# Minibinder substitutions against ADP-ribosylation factor-like protein 15

Target, ADP-ribosylation factor-like protein 15: MDYLTMSECIQLSFAVCRIGIYTCFRALCCKGPPPPRPEYDLVCIGLSGSGKTSLLSQLCSESLENIVSTTGFSIKAVPFQNAILNVKELGGADNIRKYWSRYYQGSQGVIFVLDSASSEDDLETARNELHSALQHPQLCTLPFLILANHQDKPAARSVQEIKKYFELEPLARGKRWILKPCSLDDMEAVKDSFSLLINLLEERDFEPSRM

Starting minibinder: GEREREREREIAKAMFSFLVRLELSVHEMMRISERIMRRNGLEEEYRELKRVLKQLLKKIERLKKIFLKEIERLAA

Modelled complex:
């Protein structure tokens, strides 16, 4: 490990701390009053090619957003009438997925996007990633929205096929999860699916952790 | 030796995790500053702060790539 790289990390840490302190002094005693709509911090995971970026970009009603690098992620604020979802979109490449858990802290819900029309190998990989997320200590109690994307493609598997293949009923027993079909051709259905997730997030806010 | 390589790999993993926490903190500072400064009519000051924070995110991303490569190199 290069000592110059360690020195840069130390200098960067001091810069972040200094700016954080400055931000507090610029604002009153730190954070102002809460925003008018509740905000929920979510993580969005799925393999490369699942359509995560396209879905989130359409929901933001914004122009094109920049694609994050191989080690990166992006945060997109997705406004709804009664909530703002701060979505951490994580890169789906093989060399990045093993580090997804570094981004889970503070998340209040999970969005998992899969490609309904993917090869059997990619679908198996997606199954393994979803199982790992459902069992992860930082995520296992959170509501999950699972989007079976690319339903517009002829090779797309139905929601029932995906539910059976992923064995969701036994694995996710007692968990709060939603599995919905998804395509860019029907963004109203996608928005409806997110509204269901918001309902689960609101319920979590008013209830203690459940078994 | 093998022990030394595993220790170095664990340090690299810890540094990567630390950089992720810094990255998330910078995004939170951006969100808080936008809310507070816009509410107080400080749009230009927020724009300047956002530019600085984006430069920090750029440096964090470069360092994340370096430690990710180091973790993979030490896995061999």
């Amino acid at each position: 490990m290069d000592y110059l790289t360690m020195s840069e990390c130390i200098q960067l840490s001091f810069a972040v701390c200094r700016i954080g302190i400055y931000t507090c002094f610029r604002a009153l005693c730190c954070k102002g009053p809460p925003p008018p709509r509740p905000e929920y911090d979510l993580v969005c995971i799925g393999l490369s090619g699942s359509g995560k970026t396209s879905l989130l970009s359409q929901l933001c009603s914004e122009s094109l957003e920049n694609i994050v690098s191989t080690t990166g992620f992006s945060i997109k604020a997705v406004p709804f009438q009664n909530a703002i979802l701060n979505v951490k979109e994580l890169g789906g490449a093989d060399n990045i997925r093993k580090y997804w858990s570094r981004y889970y802290q503070g998340s209040q819900g999970v969005i998992f996007v899969l490609d309904s029309a993917s090869s059997e190998d990619d679908l198996e990989t997606a199954r393994n990633e979803l199982h790992s997320a459902l069992q992860h200590p930082q995520l296992c109690t959170l509501p999950f929205l699972i989007l079976a994307n690319h339903q517009d493609k002829p090779a797309a598997r139905s929601v029932q096929e995906i539910k059976k293949y992923f064995e969701l009923e036994p694995l996710a027993r007692g968990k709060r999860w939603i599995l919905k079909p998804c395509s860019l051709d029907d963004m109203e259905a996608v928005k409806d699916s997110f509204s269901l997730l918001i309902n689960l997030l609101e319920e979590r806010d008013f209830e203690p952790s459940r078994m | 030796g093998e022990r030394e390589r595993e220790r170095e790999r664990e340090i690299a993993k810890a540094m990567f995790s630390f950089l992720v926490r810094l990255e998330l903190s910078v995004h939170e500072m951006m969100r808080i500053s936008e809310r507070i400064m816009r509410r107080n009519g400080l749009e230009e000051e927020y724009r300047e702060l956002k530019r600085v924070l984006k430069q920090l995110l750029k440096k964090i991303e470069r360092l994340k790539k370096i430690f990710l490569k180091e973790i993979e190199r030490l896995a061999a």

All structures and binding effects described here are computed predictions, not measurements.

## 1. K13R+E23D

In the binder's first helix, K13 grazes target R102, while E23 lies against target F73 and hydrogen-bonds to Y103. The prediction for K13R+E23D: probably a worse binder. The mutant cannot be placed reliably on the target. The shorter aspartate may fall short of Y103, or arginine may repel R102, but the effects cannot be separated. The starting design remains the running best.

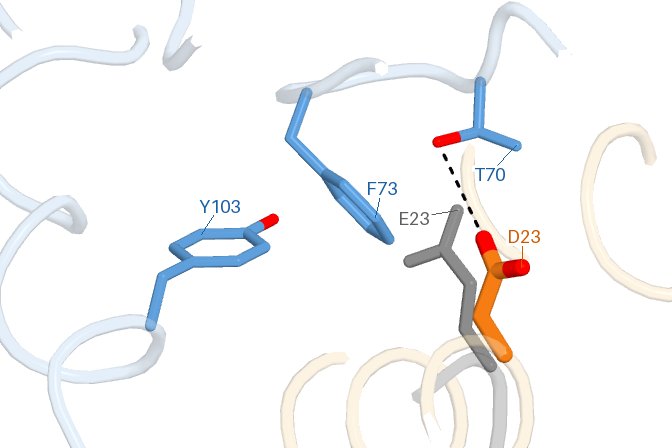
E23D near target T70, F73 and Y103, with the old side chain gray, the new one orange and target residues blue. Each close-up shows one of several predicted models, with close polar atoms joined by dashes; the text counts only contacts that most of the models share.

## 2. L56N

L56, in the binder's second helix, touches target L12 and I19. With L56N, predicted binding moves upward, and the mutant becomes the running best. Asparagine keeps only the L12 contact, and binder E61 loses a hydrogen bond to target S69. However, binder M29, M37 and K59 gain contacts with target V16, Y22 and L12, respectively, so the benefit may come from the helices settling differently.

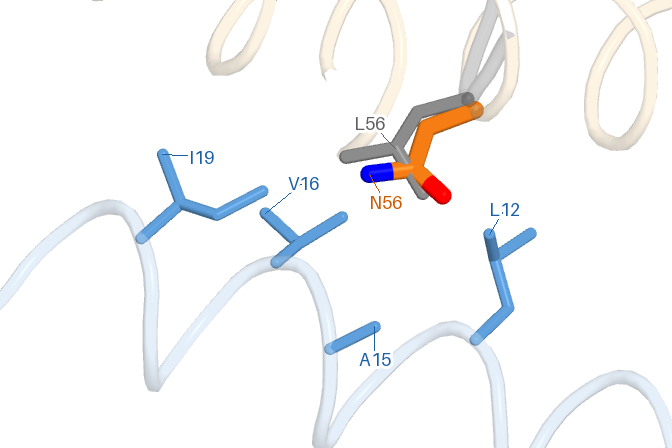
L56N with target L12, A15, V16 and I19.

## 3. L22F

Binder L22, in the first helix, rests against hydrophobic target residues L12 and V16. L22F is predicted to make a much looser binder than the running best. No dependable bound arrangement emerges, perhaps because the ring is too bulky for a space that fits leucine. L22 stays.

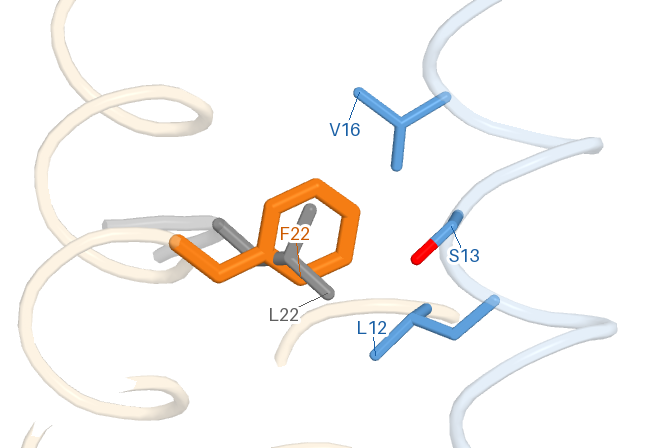
L22F with target L12, S13 and V16.

## 4. L22I+K59Y

Binder L22 shares target L12 with K59 of the second helix. The modelled verdict on L22I+K59Y: probably a worse binder. Its placement is uncertain. Isoleucine's earlier branch may fit poorly, or tyrosine may crowd L12, and neither can be singled out. Both are dropped.

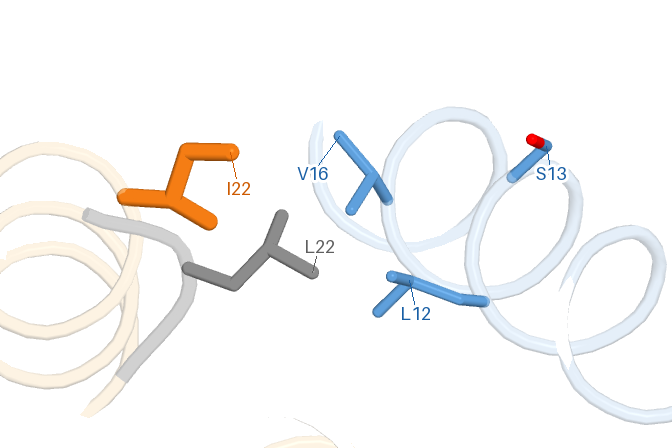
L22I with target L12, S13 and V16.

## 5. E61D

Binder E61, in the second helix, touches T71 in a target loop. E61D sends predicted binding sharply upward and is carried forward. Aspartate contacts target T70 and hydrogen-bonds to both the side chain and backbone of T71, while binder L57 gains a contact with target V68. The shorter side chain probably holds the same charge at a better distance from the loop's hydrogen-bond donors.

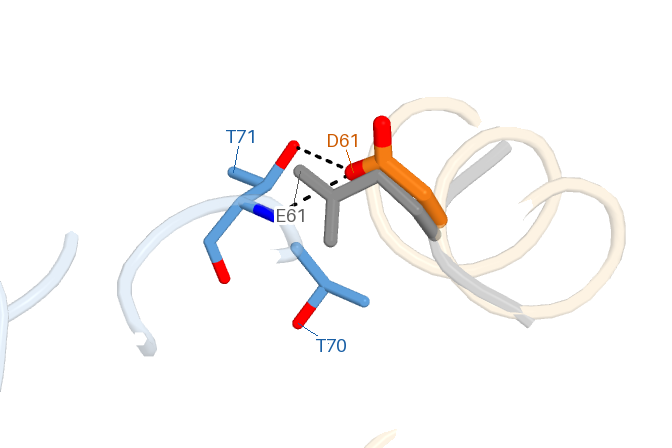
E61D with target T70 and T71.

## 6. V20I

Binder V20, in the first helix, sits against target R102 and Y103. V20I likely gives a tighter binder in the model, and it joins the running best. Isoleucine keeps both contacts, and its extra carbon may fill the space more fully. Elsewhere, binder K54 gains a hydrogen bond to the backbone of target N66 and binder K64 meets target T71, while binder L68 leaves target Y99.

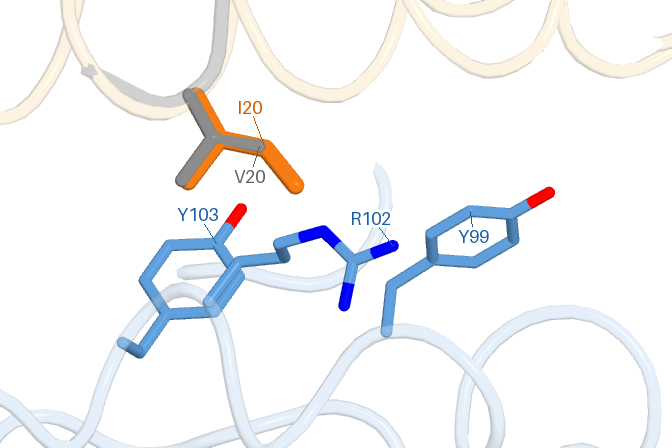
V20I with target Y99, R102 and Y103.

## 7. F16Y

Binder F16, in the first helix, leans on target Y99. The prediction for F16Y: probably a worse binder. Tyrosine still touches Y99, but its hydroxyl gains no hydrogen bond to the target. Binder E23 loses a hydrogen bond to target T70 and some contact with Y103, and binder M37 leaves target R26, suggesting a small, unfavorable shift. The running best is unchanged.

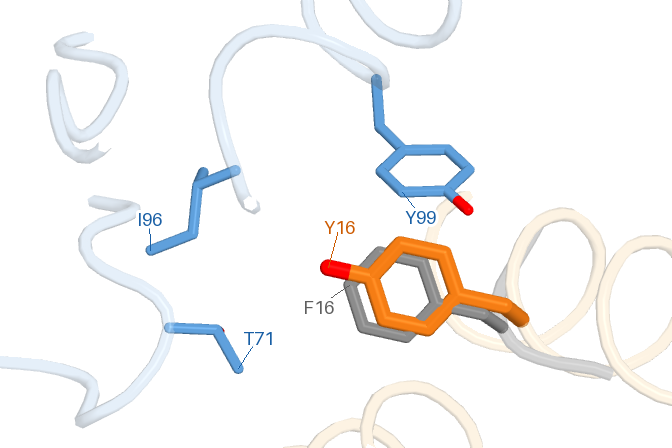
F16Y with target T71, I96 and Y99.

## 8. D61H+R62H

Binder D61 hydrogen-bonds to target T71, and its neighbor R62 forms a salt bridge with target E8. For D61H+R62H, the predicted direction is steeply downward. H61 only brushes target T71 and G72, H62 has no lasting contact, and binder E23 and K64 lose hydrogen bonds to target T70. Mostly uncharged histidines probably cannot replace these charged side chains, though each one's share is unknown. Neither is kept.

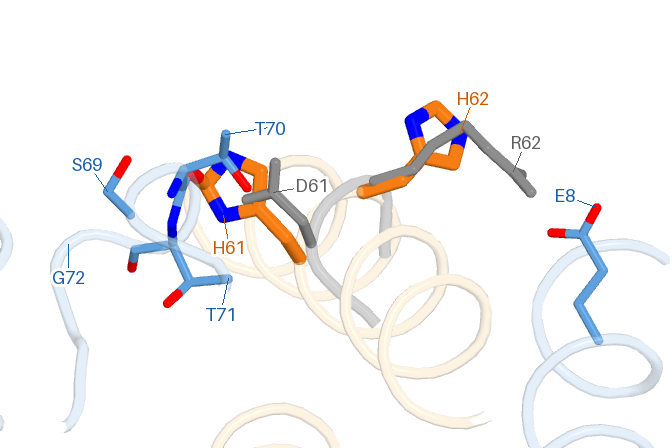
D61H+R62H with target E8, T70, T71 and G72.

## 9. L19V+L24A

In the binder's first helix, L19 makes marginal contact with target L12, and L24 nestles against target F73 and Y103. L19V+L24A is expected to bind far more loosely than the running best and is discarded. V19 grazes target C9, and A24 makes no steady contact. Uncovering the two aromatic rings is a plausible cause, although V19 may contribute.

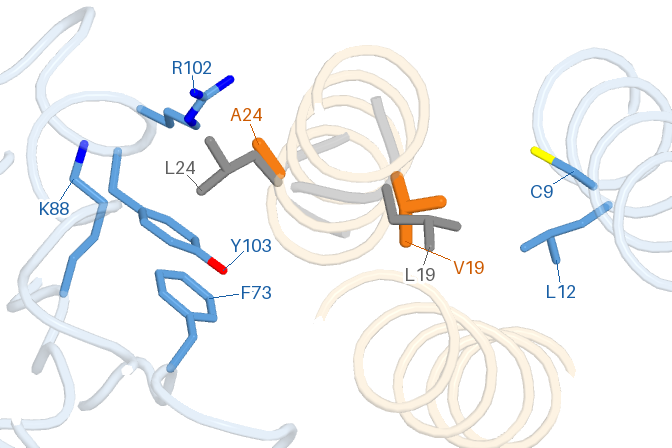
L19V+L24A with target C9, L12, F73 and Y103.

## 10. L68I

Binder L68, late in the second helix, touches target I96. The computed verdict on L68I: probably a neutral change. Isoleucine retains I96 and adds target Y99 without evident benefit, suggesting that either aliphatic shape serves here. L68 stays.

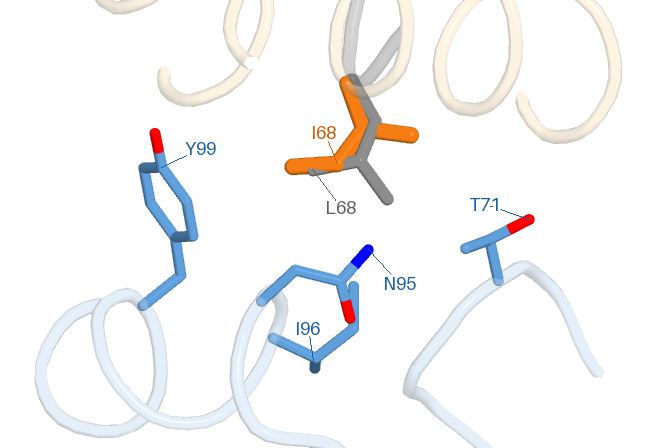
L68I with target I96 and Y99.

## 11. L63I+K64L

In the binder's second helix, L63 contacts target E8 and C9, while K64 hydrogen-bonds to target T70, Y103 and the T71 backbone. L63I+K64L moves predicted binding far downward, leaving no trustworthy model of the complex. Leucine cannot supply lysine's hydrogen bonds, which may explain the drop, but L63I is not tested alone. Both are dropped.

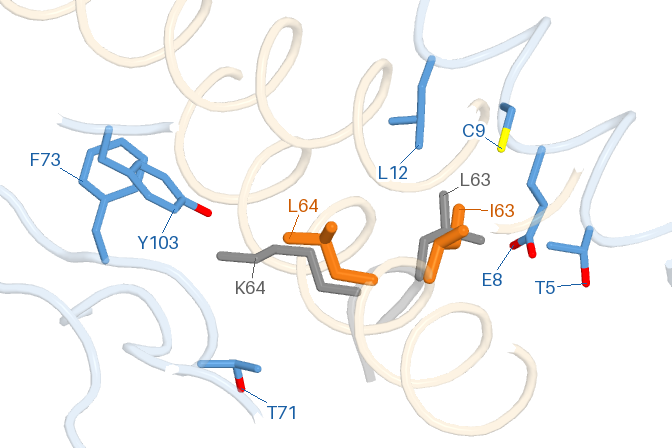
L63I+K64L with target E8, C9, T71 and Y103.

## 12. K13D+F16Y

Binder K13 lightly touches target Y99, which binder F16 also contacts. K13D+F16Y is predicted to make a tighter binder, and both substitutions enter the running best. D13 hydrogen-bonds to Y99 and forms a salt bridge with target R102, while Y16 stays against Y99. Since F16Y alone is unfavorable in the same background, the gain points to K13D, probably because it turns a like charge near R102 into an opposite one. Whether D13 would do better with F16 is untested.

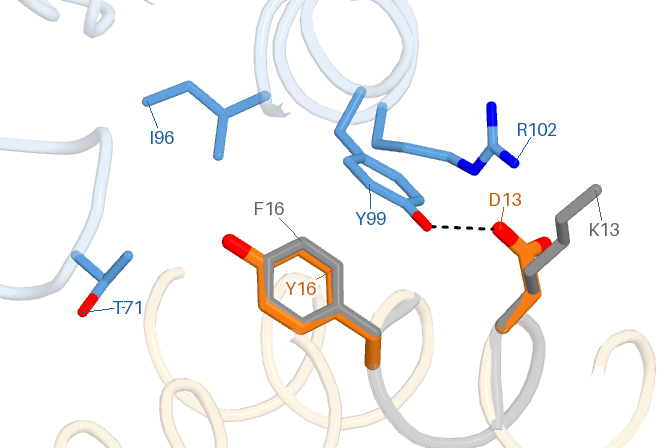
K13D+F16Y with target I96, Y99 and R102.

## 13. A12Q

Binder A12, in the first helix, has only a glancing contact with target M1. The prediction for A12Q: probably a neutral change. Glutamine also just skims M1, so this position appears too peripheral for a longer, polar side chain to matter. A12 stays.

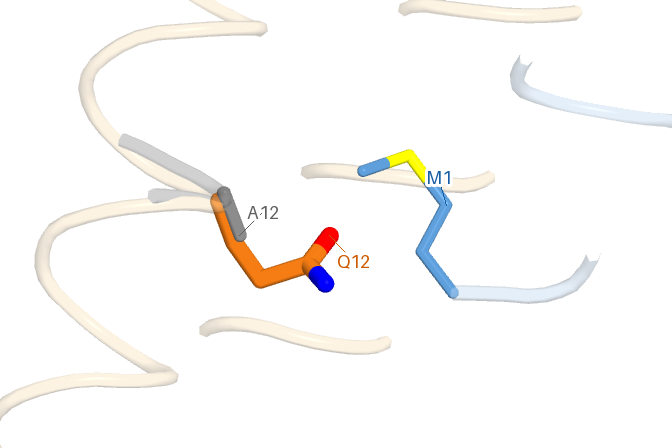
A12Q with target M1.

## 14. I32L

Binder I32, in the first helix, rests on target T23. With I32L, predicted binding moves neither up nor down. Leucine only brushes target T23 and A27, and binder E28 comes close to the like-charged target D41. Neither change appears to count for much, and I32 stays.

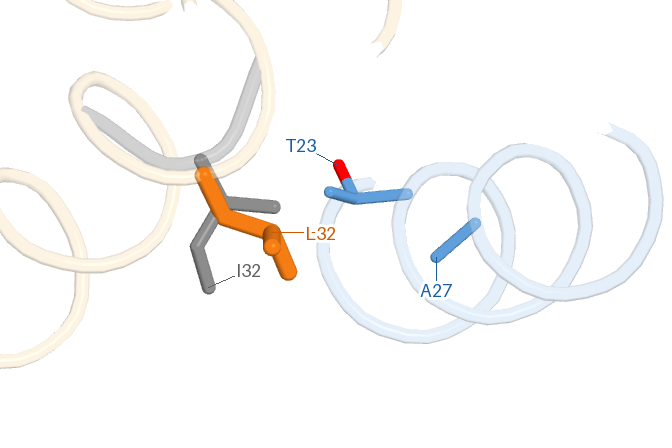
I32L with target T23 and A27.

## 15. I20F

Binder I20 fits against target Y99, R102 and Y103. I20F likely makes a far looser binder, according to the prediction, and is not kept. The mutant has no reliable bound position. The site seems to have room for one carbon more than valine, but not for an aromatic ring.

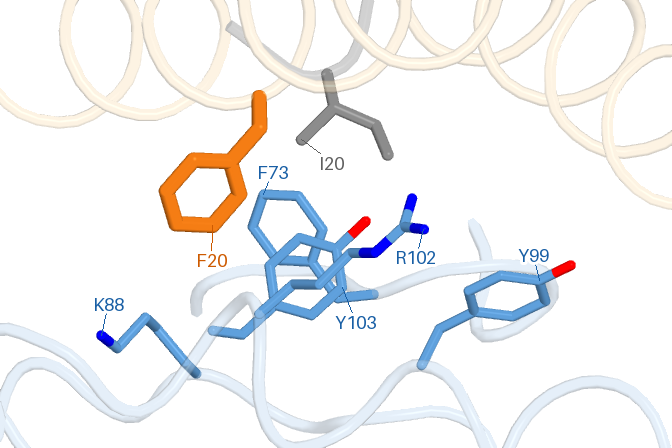
I20F with target F73, Y99, R102 and Y103.

## The best design

The best design carries K13D+F16Y+V20I+L56N+E61D. It has a confidently modelled interface and is predicted to bind far better than the start.

Final sequence: GEREREREREIADAMYSFLIRLELSVHEMMRISERIMRRNGLEEEYRELKRVLKQNLKKIDRLKKIFLKEIERLAA

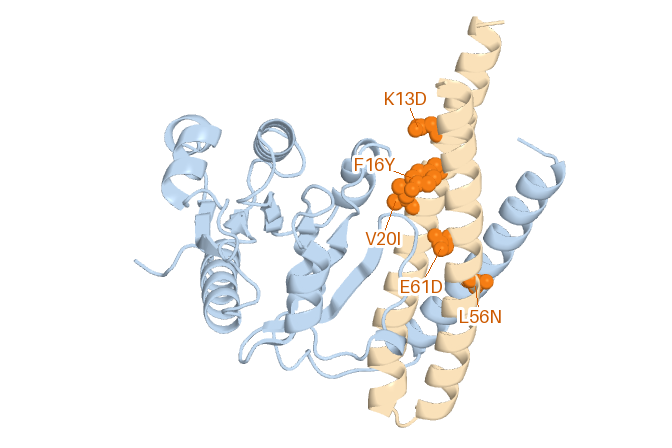
The whole final complex, with the target pale blue, the binder pale orange and side chains that differ from the start as orange spheres.

## What the predictions favor

The predictions favor medium-sized aliphatic side chains in the binder's first helix: isoleucine at 20 against target Y99, R102 and Y103, and leucine at 22 against target L12 and V16. Phenylalanine is best avoided at both. Leucine at 24 against target F73 and Y103 also looks worth keeping, on evidence from a double mutant.

Polar contacts appear to need the right reach and charge. The strongest case is aspartate at binder position 61 for the target's T70–T71 loop, followed by aspartate at 13 for target Y99 and R102, tested only alongside Y16. Binder E23 and K64 hydrogen-bond to target T70 and Y103, and binder R62 pairs with target E8. Replacing any of these three is disfavored, though each is changed only in a double mutant.

Asparagine is preferred to leucine at binder position 56, probably for indirect reasons, while F16Y alone is disfavored. Binder positions 12, 32 and 68 tolerate the substitutions tried but show no predicted gain.